Nanobody variants against a bacterial SnoaL-like domain protein

A phenylalanine stood out on the strands of the target, a bacterial SnoaL-like domain protein, at a site that mixed nonpolar side chains with glutamates and arginines.

Target sequence: MLTDQEIFSATRRCIDMWNTLDLEATLDTYTDDVIYCDPKTGKRIIGKANLRRYLRKFFERWDMQFVVTEEYRLEGQDGQAVLWDCAIRRREGGPSRTVRGMDICMVRGNQLCRDEAFMETTVLQDLMKLEL

Starting nanobody: DVQLVESGGGLVQPGGSLRLSCAASGFTDWDYIMGWFRQAPGKEREFIGAIIVSYGIIFYAVSEKGRFTISRDNSKNTLYLQMNSLRPEDTAVYYCAAIPPDSTTILDFEYWGQGTLVTVSS

Structure prediction before any mutation:
Amino acid sequence: MLTDQEIFSATRRCIDMWNTLDLEATLDTYTDDVIYCDPKTGKRIIGKANLRRYLRKFFERWDMQFVVTEEYRLEGQDGQAVLWDCAIRRREGGPSRTVRGMDICMVRGNQLCRDEAFMETTVLQDLMKLEL
Amino acid sequence: DVQLVESGGGLVQPGGSLRLSCAASGFTDWDYIMGWFRQAPGKEREFIGAIIVSYGIIFYAVSEKGRFTISRDNSKNTLYLQMNSLRPEDTAVYYCAAIPPDSTTILDFEYWGQGTLVTVSS
């Protein structure tokens, strides 16, 4: 079993890389066999190659900055629930909005092997409707 | 309509154990997040832990030191809180709560039970 500090550190490193919007730096925080899901994916993305394809489009569309608000160790597992606020806007410009959410993250070594995001989607839907 | 009913509270001596139950009804699917909270006299409501029901994933507040265990009986749609090594400072009204995971305000729990009182004293 990994320690709480090891789990929180791996997850914080991943979030830090998301905040750089550097695709390859972000992918390096995930295992080759990662399982990823968010409300936009509809179903699980399996493996780093598939995740690269998804995140490339995601990072091209959104300018994002995450702030961690709460962290909770998962019972009996090498993982955590991490709650966050994200300032998000379209890359073309326009208004910035805050979205709140949570990720369930599982850690292997110092990388995430599972990452599943839970968040409301209406803010993103509204931003997509803007004519910029 | 979602309804949550807690039971199992009562008087217990320090060092004792209690198991609280939360009977849940009115869910249209099984992807709700359910949680336990408590509120001691004169204190703010305190998060204990939660379960993401469809996934069976459980997490606890950092201050929780493994004395409390959350579990669920899917066949009875009942959430449990097992409390061990109870102390006088655990005296509080204990609440069960629920929210859909795709709610507009994640972890701002929407549905609450009436609460069950736990008193820990000699």
């Amino acid at each position: 079993m990994l320690t709480d500090q090891e789990i929180f550190s791996a997850t914080r490193r991943c979030i830090d890389m998301w905040n750089t919007l550097d695709l390859e730096a972000t992918l390096d925080t995930y295992t080759d066999d990662v399982i990823y899901c968010d409300p936009k994916t509809g179903k699980r993305i399996i493996g780093k190659a598939n995740l690269r394809r998804y995140l490339r489009k995601f990072f091209e569309r959104w300018d994002m900055q995450f702030v961690v608000t709460e962290e909770y160790r998962l019972e009996g597992q090498d993982g955590q629930a991490v709650l966050w606020d994200c300032a998000i806007r379209r890359r073309e410009g326009g208004p910035s909005r805050t979205v709140r959410g949570m990720d369930i993250c599982m850690v292997r070594g110092n990388q995430l092997c599972r990452d599943e995001a839970f968040m409301e989607t209406t803010v993103l839907q509204d931003l997509m409707k803007l004519e910029l | 309509d979602v309804q949550l009913v807690e039971s199992g509270g009562g008087l217990v001596q320090p060092g004792g154990s209690l198991r609280l139950s939360c009977a849940a009804s009115g869910f249209t699917d099984w992807d709700y997040i359910m949680g336990w909270f408590r509120q001691a006299p004169g204190k703010e409501r305190e998060f204990i832990g939660a379960i993401i029901v469809s996934y069976g994933i459980i997490f606890y507040a950092v201050s929780e030191k493994g004395r409390f265990t959350i579990s669920r009986d899917n066949s009875k749609n009942t959430l449990y809180l097992q409390m061990n090594s109870l102390r006088p400072e655990d005296t509080a009204v204990y609440y069960c709560a629920a929210i859909p995971p795709d709610s507009t305000t994640i972890l701002d729990f929407e549905y609450w039970g009436q609460g069950t009182l736990v008193t820990v004293s000699s």

All structures and outcomes here came from computational prediction, and none was tested at the bench. Residues were numbered sequentially along each chain, without an antibody numbering scheme. Each trial was made on the best design so far, called the template, and compared with it.

Trial 1 made the change Pro101→Ala in the binder's CDR3. The starting design could not be placed reliably on the target, so the proline had no contacts to assign. Against the target, the change made for a better predicted binder. Ala101 rested against the target's phenylalanine, Phe118. Removing the proline ring may have freed the loop to settle there. This variant became the template.

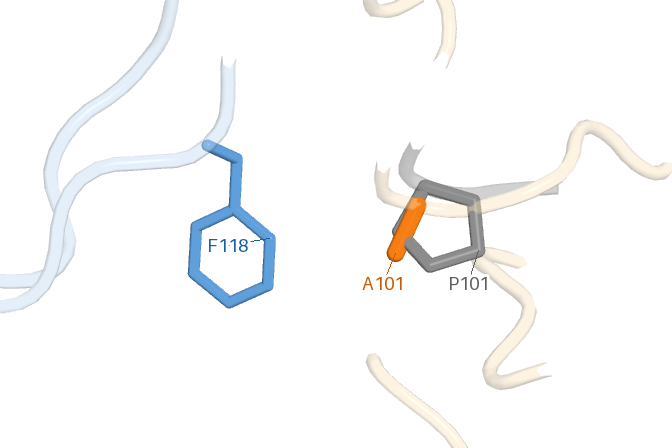
Pro101→Ala beside target Phe118, with the old side chain gray, the new one orange and target residues blue, as in all close-ups. Dashes in these pictures mark polar contacts in a single prediction; the text goes by what most predictions agree on, which may be fewer bonds.

Trial 2 tested Ile57→Met/Ser103→Thr. Ile57 in CDR2 had packed against target Leu74 and Ile104, while Ser103 in CDR3 had only grazed target Glu120. For predicted binding, the pair was about neutral, and the template was kept. Both new residues held the same contacts as the old, probably because each preserved the character of its position, nonpolar at 57 and small and polar at 103.

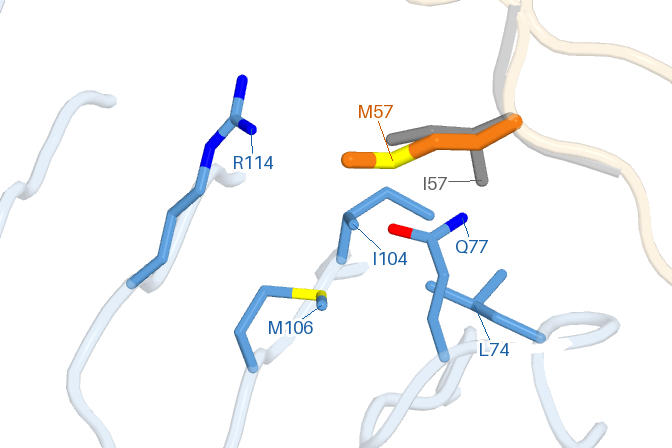
Ile57→Met with target Leu74, Gln77, Ile104, Met106 and Arg114.

Trial 3 combined Ile33→Leu/Ile106→Phe. Ile33 in CDR1 had brushed target Met102, and Ile106 in CDR3 had sat against target Leu83, Gly101, Met102 and Phe118. Under these changes, the modelled interface became weaker, and neither was retained. The variant had no dependable placement from which to read contacts. An aromatic ring may have been too bulky for the patch under Ile106, though its effect could not be separated from that of Leu33.

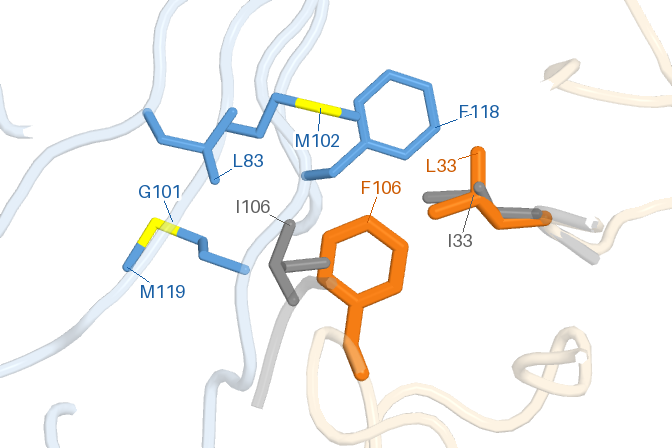
Ile33→Leu/Ile106→Phe laid onto the template's pose, with target Leu83, Gly101, Met102, Phe118 and Met119.

Trial 4 introduced Ile58→Gln in CDR2. The isoleucine had leaned on target Glu75, and their backbones had shared a hydrogen bond. The change made for a worse predicted binder and was dropped. The binder's position on the target became uncertain. Glutamine can form the same backbone bond, so the side chain probably mattered, perhaps because branched isoleucine favors an extended backbone suited to that pairing.

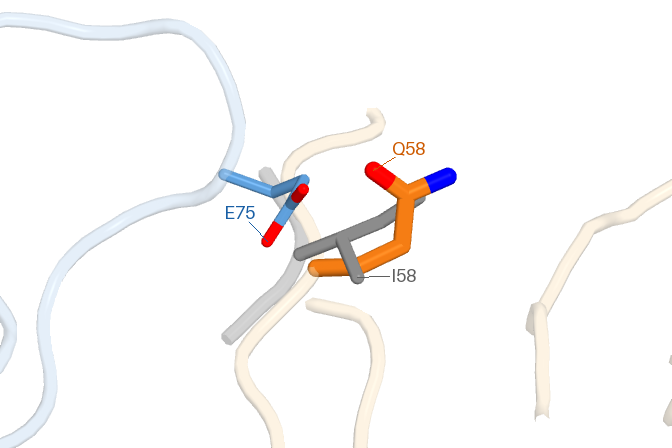
Ile58→Gln next to target Glu75.

Trial 5 paired Ile33→Thr/Ile52→Asp. Ile33 had made only glancing contact with target Met102, whereas Ile52 in CDR2 had lain against target Ile104 and Phe118. For predicted binding, the pair was strongly detrimental, and the template stood. No reliable arrangement of the complex emerged. Putting a carboxylate against nonpolar side chains was a likely cost, although Thr33 may have contributed.

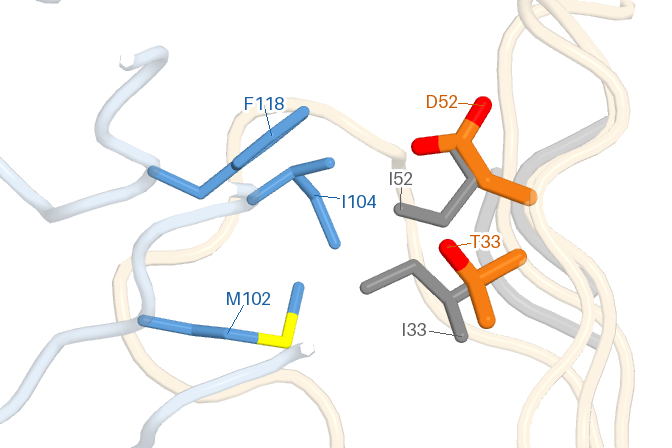
Ile33→Thr/Ile52→Asp laid onto the template's pose, with target Met102, Ile104 and Phe118.

Trial 6 made Ser103→Phe, replacing the CDR3 serine that had just reached target Glu120. Under this change, the computed interface became neither clearly stronger nor weaker, so the serine stayed. Phe103 found target Cys37 and Pro39, but the binder's Ile52 and Ala101 came away from target Phe118, and its Ile57 from target Ile104. The new packing seemed to be offset by these losses.

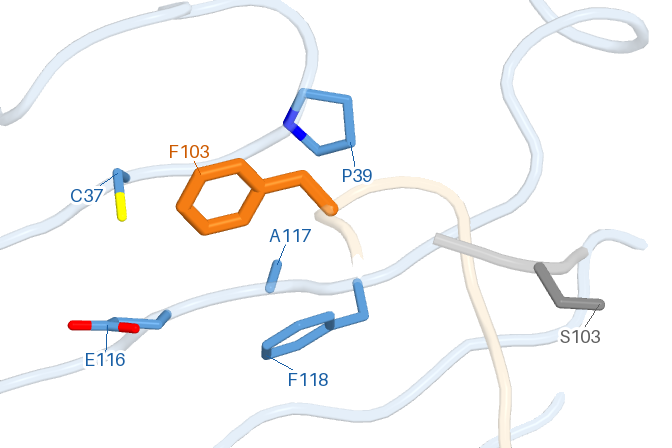
Ser103→Phe with the old binder laid onto the new pose, showing target Cys37, Pro39, Glu116, Ala117 and Phe118.

Trial 7 tested Ile58→Pro/Ile106→Val. Ile58 had supplied packing and a backbone hydrogen bond at target Glu75, and Ile106 had covered target Leu83, Gly101, Met102 and Phe118. Together the changes made for a worse predicted binder and were set aside. The variant could not be positioned with confidence. Proline lacks an amide hydrogen and might have disrupted the backbone pairing, while the shorter valine might have filled its patch less well.

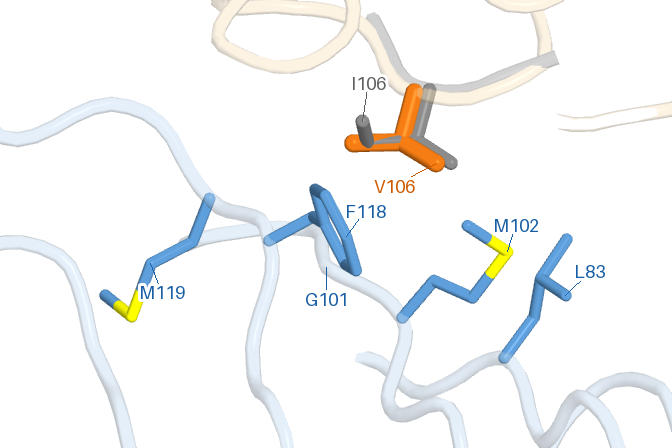
Ile106→Val with target Leu83, Gly101, Met102, Phe118 and Met119.

Trial 8 introduced Tyr55→Met in CDR2. The tyrosine had lain against target Arg114 and Glu116 and hydrogen-bonded to the latter. For predicted binding, the change was beneficial. Met55 gave up the hydrogen bond and the Arg114 contact, stayed against Glu116, and reached target Ile104 and Phe118. A flexible, nonpolar side chain apparently suited this hydrophobic surface better than the rigid phenol. Met55 was carried into the template.

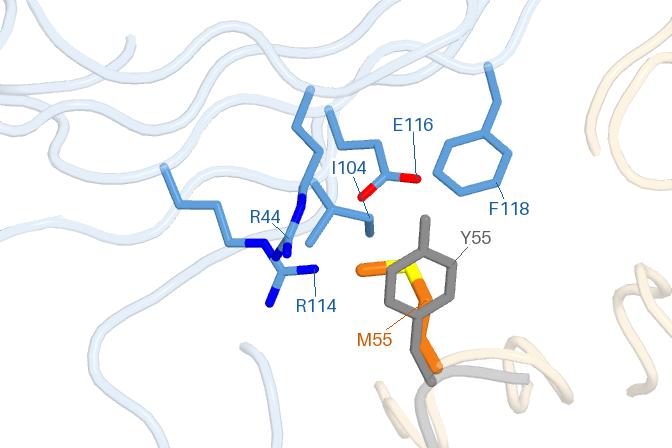
Tyr55→Met with target Arg44, Ile104, Arg114, Glu116 and Phe118.

Trial 9 made Thr104→Asp in CDR3, where the threonine had rested on target Glu120. Under this change, the modelled interface became weaker, and the template was left as it was. Asp104 still touched Glu120. Elsewhere, the binder's Met55 lost target Glu116, and its Ile57 traded target Ile104 for Met106. Extra negative charge near a glutamate-rich site may have been unfavorable in this template.

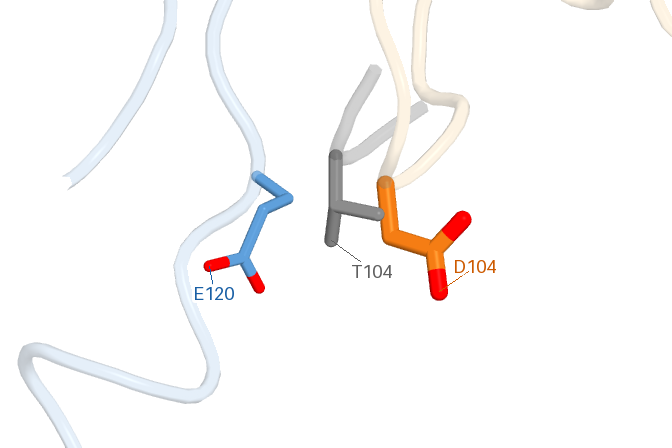
Thr104→Asp beside target Glu120.

Trial 10 tried Thr104→Asn, replacing the same threonine against target Glu120. This made for an essentially unchanged binder in the prediction and was not adopted. Asn104 kept the Glu120 contact. Since asparagine resembles aspartate in shape but is uncharged, the comparison suggested that charge had been the difficulty in trial 9.

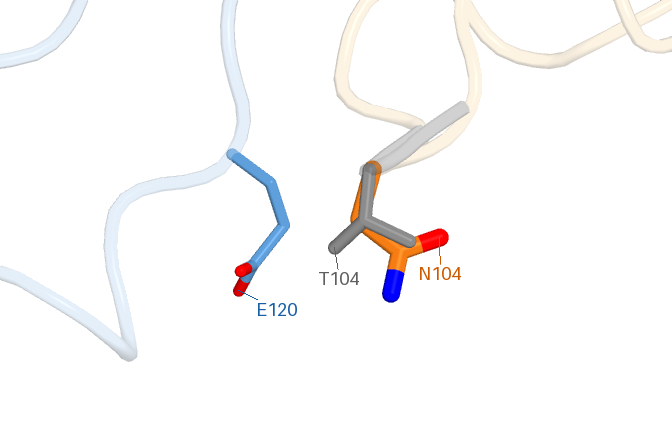
Thr104→Asn beside target Glu120.

Trial 11 combined Asp29→Ile/Thr104→Asp. Asp29 in CDR1 had no lasting contact with the target, and Thr104 had lain against target Glu120. For predicted binding, the pair was beneficial, and both changes entered the template. Asp104 kept Glu120 and added a hydrogen bond to target Thr122. The binder's Ile106 gained packing with target Arg100 and Met119, and its Leu107 with Met102, while its Ala101 left Phe118. Because Asp104 alone had done worse, the change at 29 made the difference here, though no direct contact explained it. Removing one negative charge may have compensated for adding another.

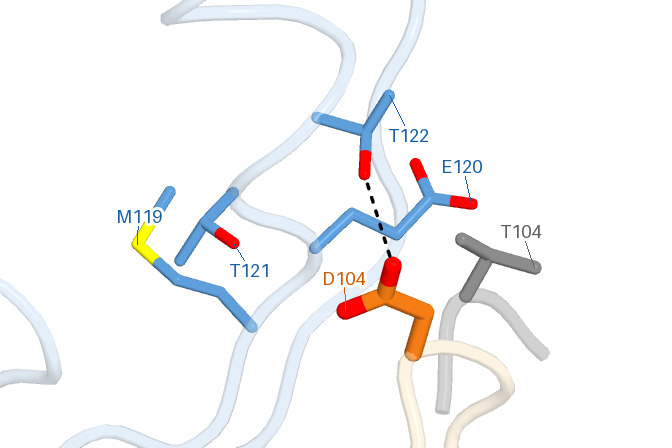
Thr104→Asp with target Met119, Glu120, Thr121 and Thr122.

Trial 12 tested Pro100→Asp/Ile106→Pro in CDR3. Pro100 had not engaged the target consistently. Ile106 had formed a backbone hydrogen bond with target Arg100 and packed against Arg100, Gly101, Phe118 and Met119. Under these changes, the computed interface became weaker, and both were discarded. Pro106 touched only target Met102 and Phe118, and Asp100 found no steady partner. The binder's Asp104 exchanged its bond to target Thr122 for a backbone pairing with Glu120, and its Asp108 gained a salt bridge to target Arg100. These gains apparently could not make up for the bond and packing lost at 106, though Asp100 may also have unsettled the loop.

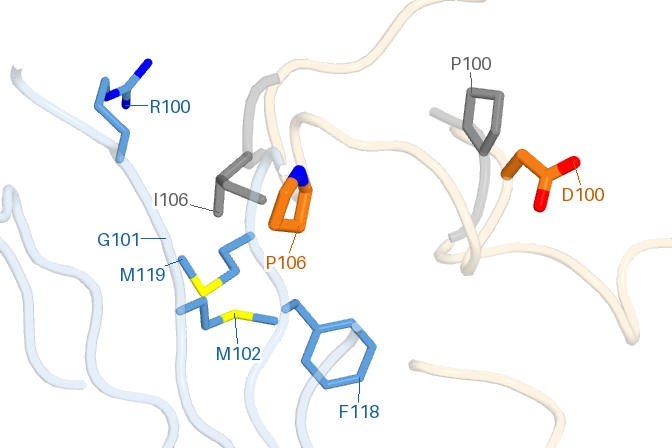
Pro100→Asp/Ile106→Pro with target Arg100, Gly101, Met102, Phe118 and Met119.

Trial 13 made Ile58→Asn, at the CDR2 residue whose backbone had paired with target Glu75. The change made for a worse predicted binder, so isoleucine remained. Asn58 preserved the pairing and added both a hydrogen bond and packing with Glu75, but neighboring Ile57 lost target Ile104. As with glutamine, a polar replacement may have supported this stretch of CDR2 less well, despite the extra bond.

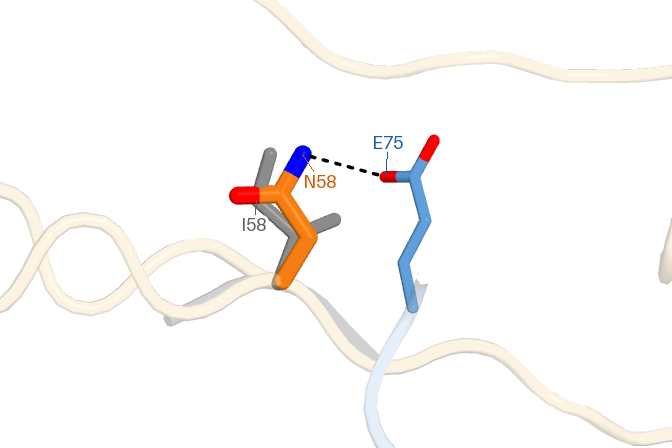
Ile58→Asn next to target Glu75.

Trial 14 introduced Trp30→Ile in CDR1, where the tryptophan had made no persistent contact with the target. For predicted binding, the change was roughly neutral, and the template was kept. Ile30 made none either, which suggested that this position contributed little to the interface.

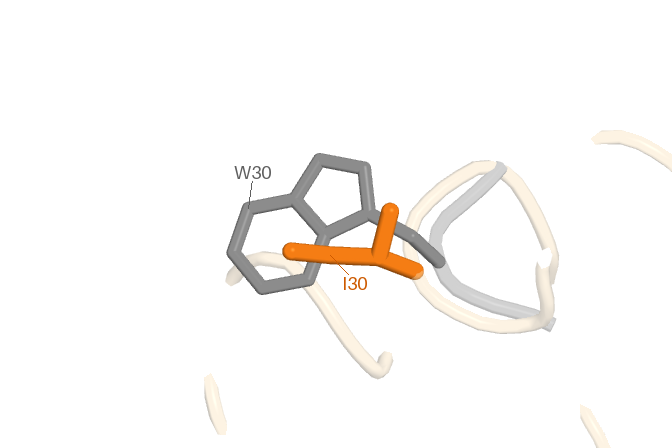
Trp30→Ile, with no target residue close enough to draw.

Trial 15 paired Ile33→Leu/Ile106→Pro. In this template Ile33 had no regular target partner, while Ile106 had its backbone bond to target Arg100 and its packing with Arg100, Gly101, Phe118 and Met119. Under the pair, the modelled interface became weaker, and neither change was kept. Leu33 remained unengaged. Pro106 touched target Gly101, Met102 and Phe118 but lacked the backbone bond. The binder's Asp108 again formed a salt bridge to target Arg100, while its Ile52 lost Phe118 and its Asp104 lost the bond to Thr122. The resemblance to trial 12 pointed to the proline, although it was never tested alone.

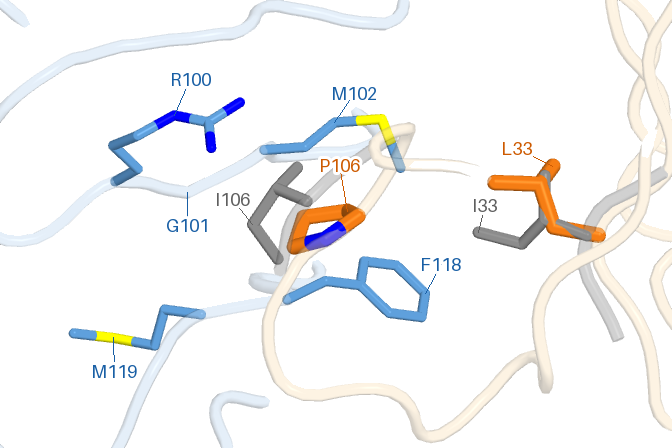
Ile33→Leu/Ile106→Pro with target Arg100, Gly101, Met102, Phe118 and Met119.

Trial 16 combined Ile57→Ser/Ile106→Ala. Ile57 had packed against target Leu74 and Ile104, and Ile106 had spanned target Arg100, Gly101, Phe118 and Met119. The changes made for a far worse predicted binder, and the template stood. Ser57 kept Leu74 and hydrogen-bonded to target Gln77 but lost Ile104. Ala106 touched only target Met102, without the backbone bond to Arg100. The binder's Ile52 also left Phe118, and its Asp104 lost the bond to target Thr122. Shrinking both isoleucines probably stripped too much nonpolar surface from the interface, in unknown shares.

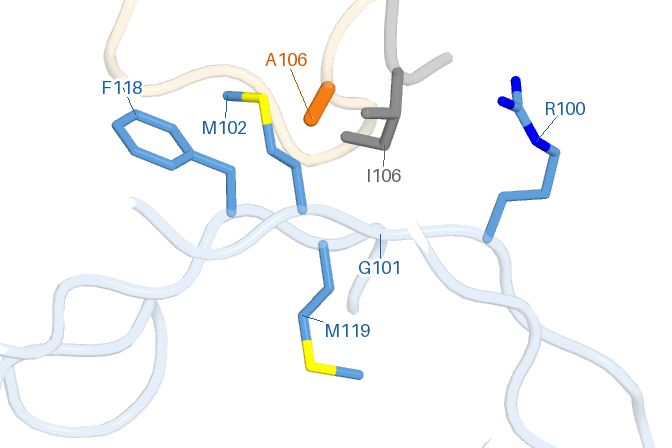
Ile106→Ala with target Arg100, Gly101, Met102, Phe118 and Met119.

Trial 17 tested Ile99→Leu/Thr105→Arg, at CDR3 positions that had no sustained contact with the target. For predicted binding, the pair was beneficial, and it was carried forward. Neither new residue engaged the target steadily. The binder's Ile106 regained target Leu83, while its Asp104 lost the bond to target Thr122. An adjustment of the loop was plausible, but the contacts did not clearly explain the gain or show which change produced it.

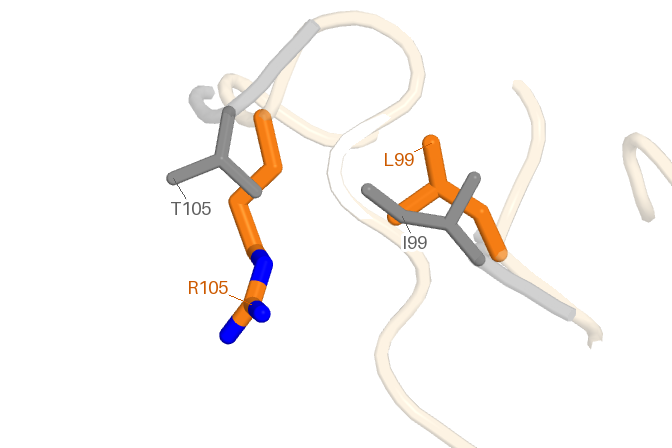
Ile99→Leu/Thr105→Arg, with no target residue close enough to draw.

The trial 17 variant was the best overall and was predicted to bind far better than the start. It carried Asp29→Ile/Tyr55→Met/Ile99→Leu/Pro101→Ala/Thr104→Asp/Thr105→Arg, and its interface was modelled with confidence.

Final nanobody: DVQLVESGGGLVQPGGSLRLSCAASGFTIWDYIMGWFRQAPGKEREFIGAIIVSMGIIFYAVSEKGRFTISRDNSKNTLYLQMNSLRPEDTAVYYCAALPADSDRILDFEYWGQGTLVTVSS

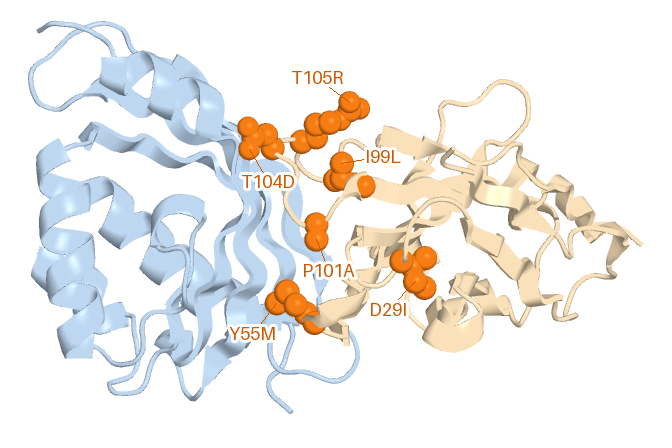
The whole final complex, with the target pale blue, the binder pale orange and side chains that differ from the start as orange spheres.

Overall, the predictions favored a binder that covered the target's strands with nonpolar side chains from CDR2 and CDR3. In the final complex, the binder's Ile106 lay across target Leu83, Arg100, Gly101, Met102, Phe118 and Met119, with its neighbor Leu107 sharing Leu83 and Met102. From CDR2, Ile52 covered target Ile104 and Phe118, Ile57 covered Leu74 and Ile104, and Phe59 covered Tyr72, Leu74 and Ala81. Framework Phe47 also met target Tyr72. Polar contacts completed the interface: binder Ile58 paired its backbone with target Glu75, binder Tyr60 hydrogen-bonded to the same residue, binder Lys65 formed a salt bridge with target Asp4, and binder Asp104 rested on target Glu120 while bonding to Thr121.

On the binder, the predictions favored isoleucine at 52, 58 and 106, isoleucine or methionine at 57, and alanine over proline at 101, although the evidence at 52, 57 and 106 came only from paired changes. Methionine was preferred to tyrosine at 55, even though it finally touched only target Glu116. Aspartate at 104 was favored only alongside Asp29→Ile. The predictions argued against polar side chains at 58 and, less directly, against charge at 52, serine at 57, proline at 58 or 106, and smaller or aromatic residues at 106. New hydrogen bonds and salt bridges did not rescue the variants that replaced Ile58 or Ile106.